The target is succinate dehydrogenase assembly factor 1, a small mitochondrial protein, here from the fungal family Trichosporonaceae. The site is mostly helical. Along one stretch, acidic and basic side chains alternate with a tyrosine, a tryptophan and smaller residues, and a second helical segment adds a glutamate and an isoleucine.

Target sequence: MARTGLQKEVIELYRRGVRNAMSKAPDQREAFLIHLRYTFRHPPLTPRDFTAIEHQIRRFRRTLEMLSEPSTQRIGLSDDMRYWWANEVERAHARAAIAEMKKAKAAKEASSEV

The binder is an antibody Fv, numbered sequentially along each chain, and it starts as: VH: EVQLQQSGPELVKPGASVKMSCKASGYTSSVNFMHWVKQKPGQGLEWIGYIVLLDGYTKYNEKFKGKATLTSDKSSSTAYMELSSLTSEDSAVYYCARNLNPDYWGQGTLVTVSA VL: DIVMTQSPATLSVTPGDRVSLSCRASQSVGNNLHWYRQKSHESPRLLIKYASELQSGIPSRFSGSGSGSDFTLSINSVEPEDVGVYYCQNFYNFKATFGSGTKLEIK

Computed backbone of the complex, before any changes:
Amino acid sequence: MARTGLQKEVIELYRRGVRNAMSKAPDQREAFLIHLRYTFRHPPLTPRDFTAIEHQIRRFRRTLEMLSEPSTQRIGLSDDMRYWWANEVERAHARAAIAEMKKAKAAKEASSEV
Amino acid sequence: EVQLQQSGPELVKPGASVKMSCKASGYTSSVNFMHWVKQKPGQGLEWIGYIVLLDGYTKYNEKFKGKATLTSDKSSSTAYMELSSLTSEDSAVYYCARNLNPDYWGQGTLVTVSA
Amino acid sequence: DIVMTQSPATLSVTPGDRVSLSCRASQSVGNNLHWYRQKSHESPRLLIKYASELQSGIPSRFSGSGSGSDFTLSINSVEPEDVGVYYCQNFYNFKATFGSGTKLEIK
Repeated sequence: MARTGLQKEVIELYRRGVRNAMSKAPDQREAFLIHLRYTFRHPPLTPRDFTAIEHQIRRFRRTLEMLSEPSTQRIGLSDDMRYWWANEVERAHARAAIAEMKKAKAAKEASSEV
Repeated sequence: EVQLQQSGPELVKPGASVKMSCKASGYTSSVNFMHWVKQKPGQGLEWIGYIVLLDGYTKYNEKFKGKATLTSDKSSSTAYMELSSLTSEDSAVYYCARNLNPDYWGQGTLVTVSA
Repeated sequence: DIVMTQSPATLSVTPGDRVSLSCRASQSVGNNLHWYRQKSHESPRLLIKYASELQSGIPSRFSGSGSGSDFTLSINSVEPEDVGVYYCQNFYNFKATFGSGTKLEIK
């Protein structure tokens, strides 16, 4: 029951964060999304440490409130956030390239069976 | 496949400036570290700095502050480096490299400073 | 600033030899140490990242080891195509540093 309530709160906070990021000017949306995603994922949490999880939720809420202030229309990224996101994009691209190679190999094998 | 295409060789006089380019093609990301590396003839690699294409953020090797200026054009996925107040010590091949930890290097731009 | 020291500066070998190239950092860089080979008139090519991760398309005779401040690139049976200059590179506090290089030659 309490863990389900925490899960719902986290999902709602993240969803609100995305809506806030999408409300910014087009040239700023990506920076707000990167900041949000980084803050959501760091520091990584261990399961069962409910005190640490609850502290992280409070920290994430405070960050979201700051980002949602009407005066906050631009945001800077830290070196850590920039480098983290660049690696996430590289990993996603690598996974997609492997999937396309598997599709192409399967299609070539299927056509040669005729 | 990612490719980095650098601008052609430059022959310039001492005291002048030169601006070279590095264009990324293939898959590109709005958050992309473009590094610049100097190599004098017969010598090793020397890191100049990087620019992040997302927001134009730069970081420089202290040795090259005042010598090199990094800029970018996010819409064309192009990074630029300008070298100022050229001397014979600036004669080198200059490489761009995307995210040094994957191996995507340009072919190099030869700069020759000659009186 | 981190100083990267590579040794030896030049290594002359016979094909089939096992060789080891050393790279030492002036302070700990964890495993944030990468190895490149540059053949004559070519751009550098990444061989190994994060001290020991062999890159796709690089022959299995290449390996990397070490952590902290002492790193080694090994070639267990040198081939003539391995001639070139080998550089180590770290990325510490979002600044890159290249080592001085080791030139590998065939006798």

All structures and binding effects here are computed, and it would take experiments to confirm them. Each variant is built on the working design, meaning the best so far, and compared with it.

Does binding survive heavy-chain Tyr27His + Leu54Arg + Arg98Phe intact? No, it is predicted to weaken. In the starting design, Tyr27 rests against the target's His93, Leu54 lies against its Glu30, and Arg98 just reaches its Glu90. Arginine might seem a natural partner for Glu30, but the variant has no reliable pose in which to check that pairing.

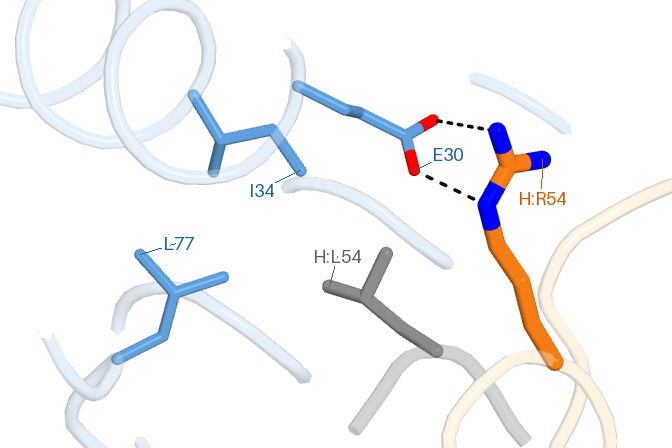
Heavy-chain Leu54Arg near target Glu30, Ile34 and Leu77, with the old side chain in gray, the new in orange and the target's residues in blue. These views use one predicted model apiece and draw its polar contacts as dashes; the text goes by what most predictions agree on, which may be fewer bonds.

Does heavy-chain Ser29Thr + Tyr57Glu + Asn99Tyr gain or lose affinity? It loses predicted affinity, and its placement becomes uncertain. Ser29 only grazes the target's Val89, but Tyr57 hydrogen-bonds to target Asp79 and Asn99 to target Glu90. Putting glutamate beside Asp79 could replace a hydrogen bond with repulsion.

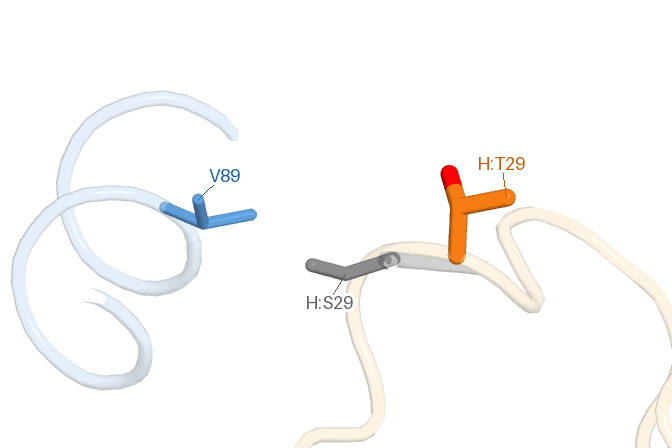
Heavy-chain Ser29Thr, overlaid beside target Val89.

Would the antibody bind better or worse after heavy-chain Lys59Asn + light-chain Phe94Ile? Worse, the model suggests. Lys59 forms a salt bridge with the target's Asp79, while Phe94 covers target Asp79, Asp80 and Tyr83. No dependable pose emerges, but losing a charge and a ring from the same patch is a plausible cost.

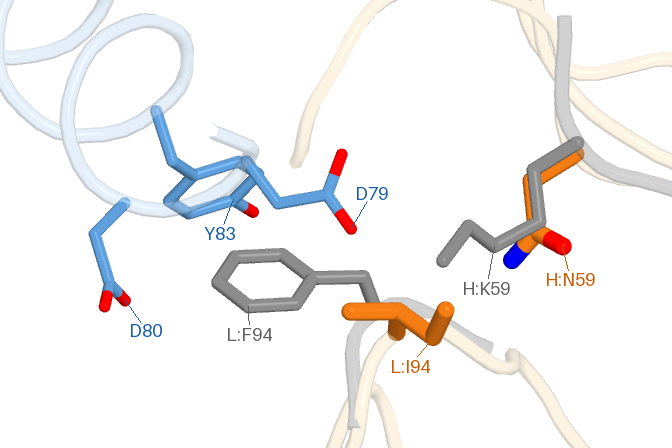
Light-chain Phe94Ile and heavy-chain Lys59Asn, overlaid near target Asp79, Asp80 and Tyr83.

Is heavy-chain Tyr50Glu + light-chain Phe94His better, worse or a tie? Worse, by prediction, with no clear docking position. This Tyr50 has no steady target contact to lose, though glutamate brings negative charge toward an acidic site. Histidine keeps a ring at 94, but a smaller, more polar one. Either swap could be responsible.

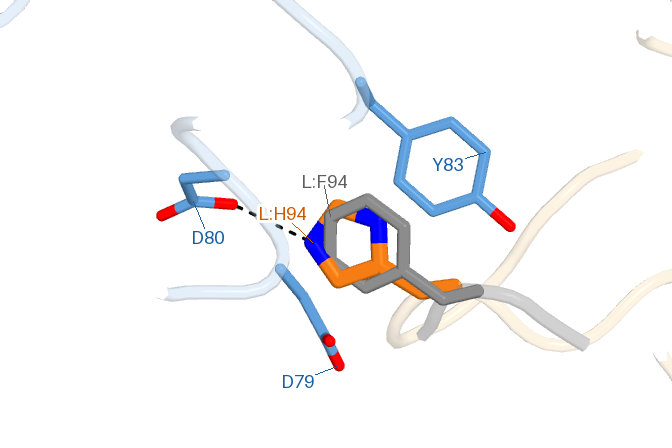
Light-chain Phe94His with target Asp79, Asp80 and Tyr83.

In the model, does heavy-chain Ser29Arg + Ser30Asn tighten or loosen the complex? It loosens it. Ser30 hydrogen-bonds to the target's Glu30, and Ser29 sits at the edge of the interface. Both replacements are larger and may not suit this loop, although the new pose is too uncertain to tell.

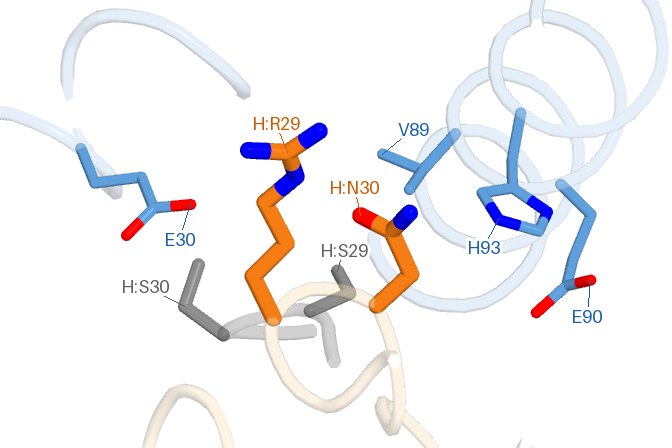
Heavy-chain Ser30Asn and Ser29Arg, overlaid near target Glu30, Val89, Glu90 and His93.

Does binding hold up under heavy-chain Ser29Tyr + light-chain Phe91Met? No, the prediction is weaker, and the antibody finds no settled position. Phe91 lies against the target's Tyr83, and methionine trades that ring for a flexible chain. Meanwhile, a bulky tyrosine replaces the serine near target Val89. Their effects cannot be separated.

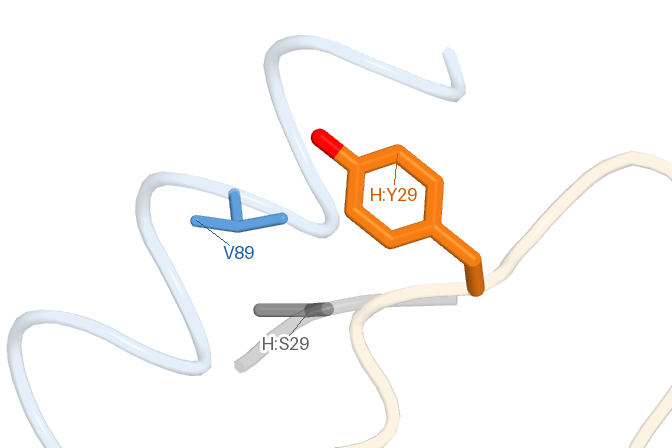
Heavy-chain Ser29Tyr, overlaid beside target Val89.

Is affinity gained or lost with heavy-chain Asp55Pro? It is lost, in the model. Asp55 forms a salt bridge with the target's Arg82. Proline has no charge to offer and also restricts the backbone, so either a missing bridge or a reshaped CDR-H2 could explain why this single swap leaves no convincing pose.

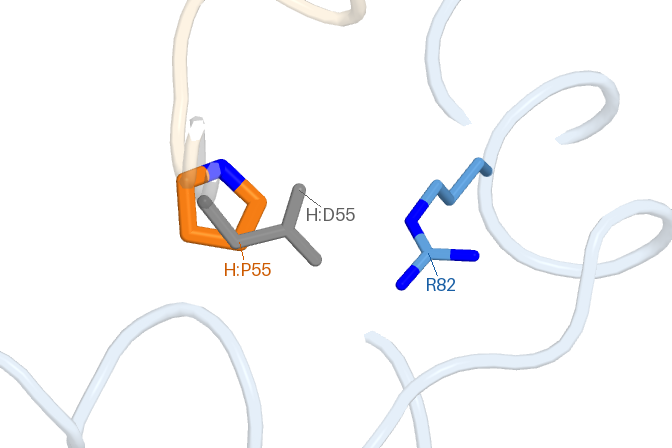
Heavy-chain Asp55Pro, overlaid beside target Arg82.

Would heavy-chain Val31Ile + Tyr57Arg bind better or worse? Worse, apparently, and the computed placement is unreliable. Val31 sits against the target's Trp85 and Ala86, where extra bulk may be awkward. Tyr57 spans target Asp79 and Arg82, so an arginine there could attract one while repelling the other.

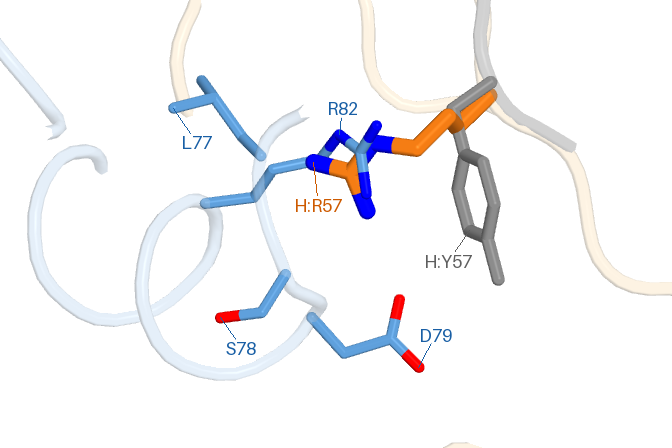
Heavy-chain Tyr57Arg, overlaid near target Leu77, Ser78, Asp79 and Arg82.

Better, worse or a tie for heavy-chain Tyr57Glu + light-chain Phe91Thr + Phe94Tyr? Worse is the prediction. All three original rings touch the target, together covering its Asp79, Asp80, Arg82 and Tyr83. Two disappear, and an acid again goes in near Asp79. Without a trustworthy pose, the modest swap at 94 cannot be judged.

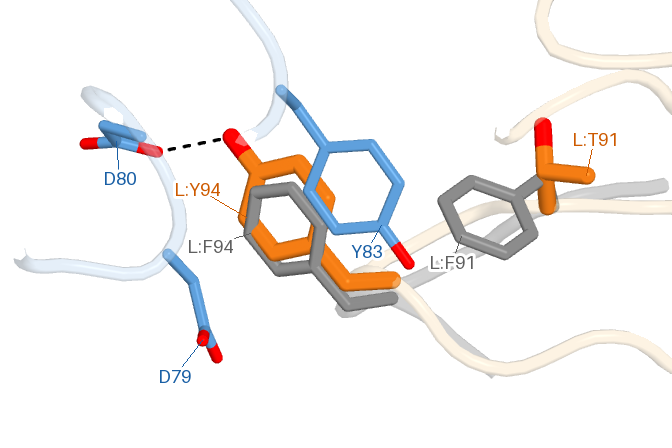
Light-chain Phe94Tyr and Phe91Thr with target Asp79, Asp80 and Tyr83.

Does heavy-chain Tyr104Lys + light-chain Phe91Leu tighten or loosen the modelled complex? It loosens it, leaving the arrangement unresolved. Leucine keeps position 91 hydrophobic beside the target's Tyr83. Tyr104 has no steady target contact, so any harm from replacing it may be indirect, perhaps through the shape of CDR-H3.

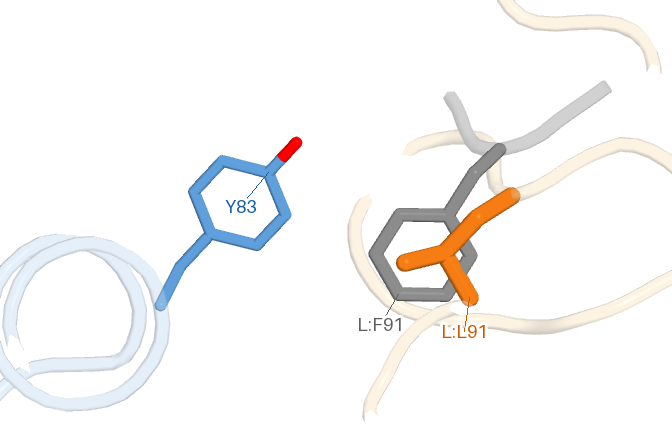
Light-chain Phe91Leu beside target Tyr83.

Does binding survive heavy-chain Leu100Thr + light-chain Phe91Asn? Yes, and it is predicted to improve. Leu100 makes no steady contact, whereas Thr100 sits against the target's Tyr83 and hydrogen-bonds to its Asn87. Asn91 only brushes Tyr83, and heavy-chain Tyr57 stops packing on target Asp79.

Threonine's short, hydroxyl-bearing side chain seems suited to this partly polar surface, though neither swap is tested alone. The result also shows that the ring at 91 is dispensable, at least in this combination. Both swaps enter the working design.

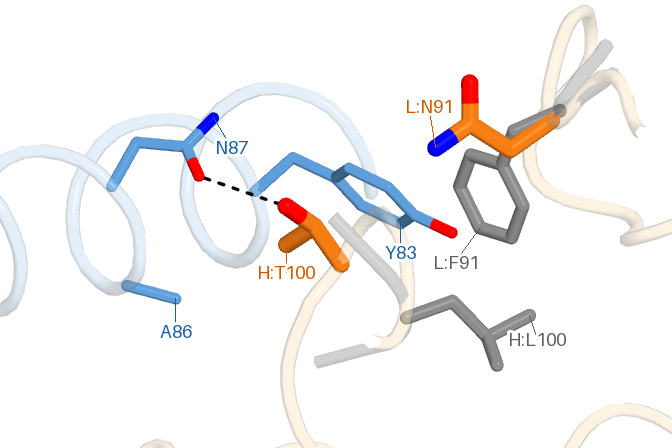
Heavy-chain Leu100Thr and light-chain Phe91Asn, overlaid near target Tyr83, Ala86 and Asn87.

Does heavy-chain Phe33Tyr gain or lose affinity? It gains predicted affinity. The ring keeps its contacts with the target's Arg82, Tyr83 and Ala86, and the added hydroxyl hydrogen-bonds to the backbone of Tyr83. Nearby, heavy-chain Val31 and Tyr57 regain packing on target Ala86 and Asp79, respectively. This swap stands alone, so it earns the credit, probably by adding a polar anchor without giving up any packing. Tyr33 is carried forward.

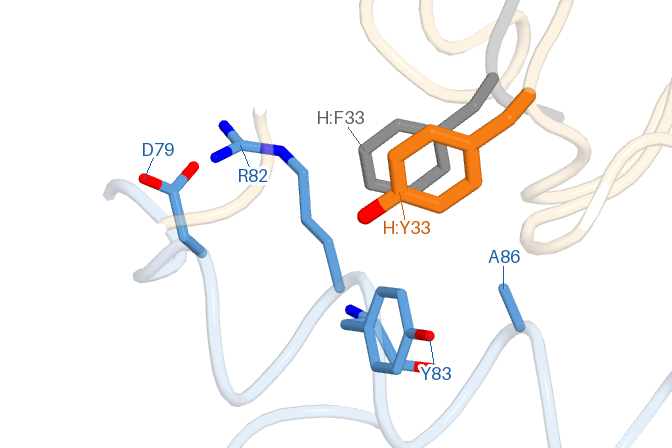
Heavy-chain Phe33Tyr with target Asp79, Arg82, Tyr83 and Ala86.

Would the antibody bind better or worse with heavy-chain Val31Ala + Tyr57His + Asn99Gly? Better, according to the model. Val31 touches the target's Trp85 and Ala86, while Ala31 touches its Ala86 and Val89. His57 keeps the hydrogen bond to target Asp79 and the contact with Arg82, but no longer packs on Asp79. Asn99 had come to lean on target Glu90, which Gly99 hardly reaches.

Elsewhere on the heavy chain, Leu54 now meets target Ile34, Lys74 recovers a salt bridge with target Glu30, and Thr100 reaches target Ala86. All three replacements are smaller, which may let the loops sit closer to the helices. They join the working design together.

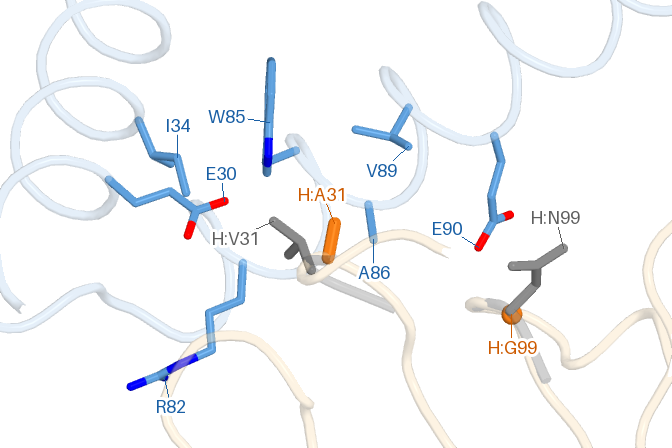
Heavy-chain Val31Ala and Asn99Gly with target Glu30, Ile34, Arg82, Trp85, Ala86, Val89 and Glu90.

Is heavy-chain Ala31Met + Lys59Tyr + light-chain Phe94Lys better, worse or a tie? Worse, as computed. Met31 leaves the target's Val89 but touches its Ile34, Arg82, Trp85 and Ala86. Lys94 keeps contact with target Asp79 and Tyr83 and gains a salt bridge to Asp80.

Against that, Tyr59 loses the bridge to Asp79 and finds no steady partner. Heavy-chain Leu54 also comes off target Ile34, and light-chain Tyr50 loses a hydrogen bond to Tyr83. The new contacts apparently fail to repay those losses.

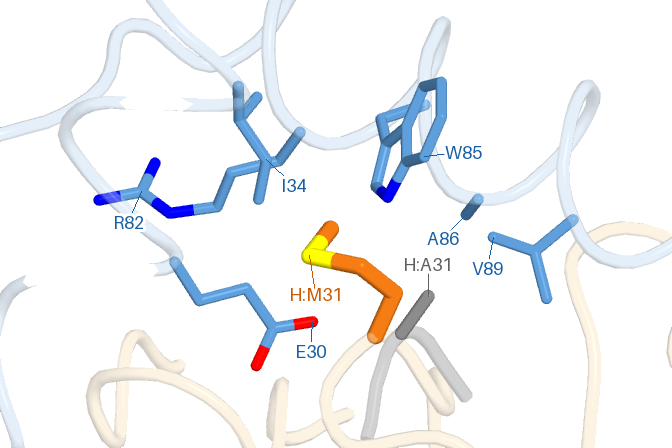
Heavy-chain Ala31Met with target Glu30, Ile34, Arg82, Trp85, Ala86 and Val89.

Does heavy-chain Tyr33Phe + Gly99Tyr + Asp103Asn tighten or loosen the modelled complex? It loosens it greatly. Phe33 loses the hydrogen bond to the backbone of target Tyr83 and the contact with target Ala86. Tyr99 finds no steady partner. Asn103 removes a negative charge near target Glu90, but any relief is outweighed.

Heavy-chain Ser30, Ala31 and Thr100 also lose their hold on target Glu30, Val89 and Ala86, respectively. Undoing the helpful hydroxyl at 33 probably contributes, and bulk at 99 may disturb the fit further.

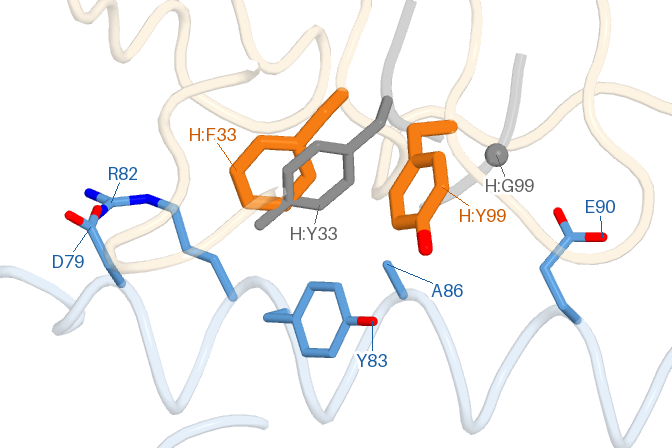
Heavy-chain Tyr33Phe and Gly99Tyr with target Asp79, Arg82, Tyr83, Ala86 and Glu90.

Does binding survive heavy-chain Asn32Ala intact? Yes, predicted binding is about the same. Neither side chain steadily touches the target, and although neighbouring Ala31 slips off target Val89, this has little apparent cost. The working design keeps Asn32.

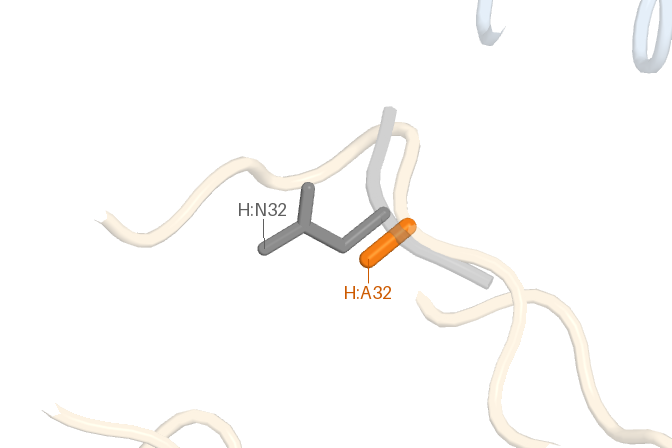
Heavy-chain Asn32Ala, with no target residue close enough to be drawn.

Does heavy-chain Leu54Met gain or lose affinity? Neither, as predicted affinity is essentially unchanged. Methionine keeps leucine's contacts with the target's Glu30 and Ile34 and also reaches its Arg82. The extra contact brings no clear benefit, suggesting that either hydrophobic chain serves here. Leu54 stays.

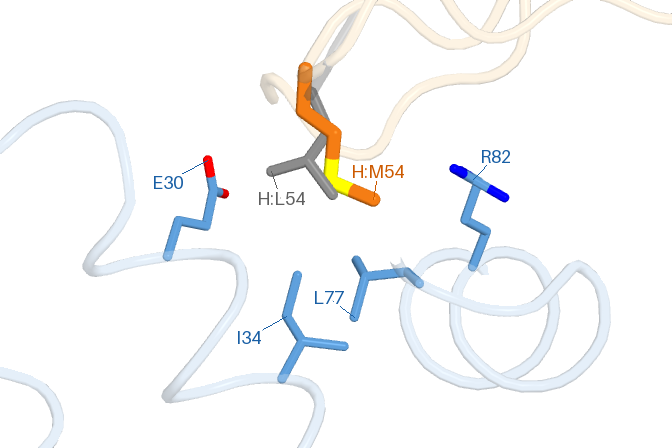
Heavy-chain Leu54Met with target Glu30, Ile34, Leu77 and Arg82.

The best design overall carries heavy-chain Val31Ala + Phe33Tyr + Tyr57His + Asn99Gly + Leu100Thr and light-chain Phe91Asn. It is predicted to bind far better than the start, though its modelled interface is only moderately certain.

Final sequence: VH: EVQLQQSGPELVKPGASVKMSCKASGYTSSANYMHWVKQKPGQGLEWIGYIVLLDGHTKYNEKFKGKATLTSDKSSSTAYMELSSLTSEDSAVYYCARGTNPDYWGQGTLVTVSA VL: DIVMTQSPATLSVTPGDRVSLSCRASQSVGNNLHWYRQKSHESPRLLIKYASELQSGIPSRFSGSGSGSDFTLSINSVEPEDVGVYYCQNNYNFKATFGSGTKLEIK

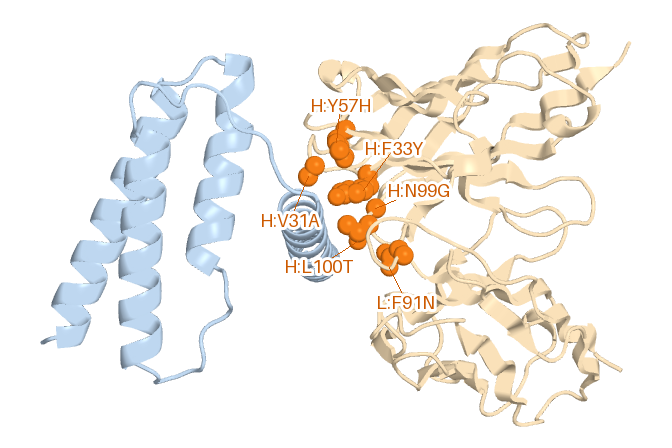
The final complex, with the target in pale blue, the antibody in pale orange and the side chains that differ from the start as orange spheres.

So what does this target want? At the centre of the site, the predictions favor side chains that both pack and hydrogen-bond. Heavy-chain Tyr33 is the best-supported choice, covering target Arg82, Tyr83 and Ala86 while bonding to the backbone. Heavy-chain Thr100 lies along target Tyr83, Ala86 and Asn87 and bonds to Asn87 and Glu90. In the final model, light-chain Tyr50 and Asn91 also hydrogen-bond to Tyr83.

Around that centre, the predictions favor matched charges: heavy-chain Asp55 with target Arg82, Lys59 with target Asp79, and Lys74 with target Glu30, which also takes a hydrogen bond from heavy-chain Ser30. Heavy-chain 57 suits a ring that can bond to Asp79, and 54 accepts leucine or methionine against target Ile34. Light-chain Phe94 is worth keeping over target Asp79, Asp80 and Tyr83.

The predictions argue against proline at heavy-chain 55 and, more tentatively because those swaps came in groups, against glutamate or arginine at 57, losing the lysine at 59, and added bulk at 29, 31 or 99. Small residues at 31 and 99, which appear to leave room for their neighbours to reach the target, are the favored choice.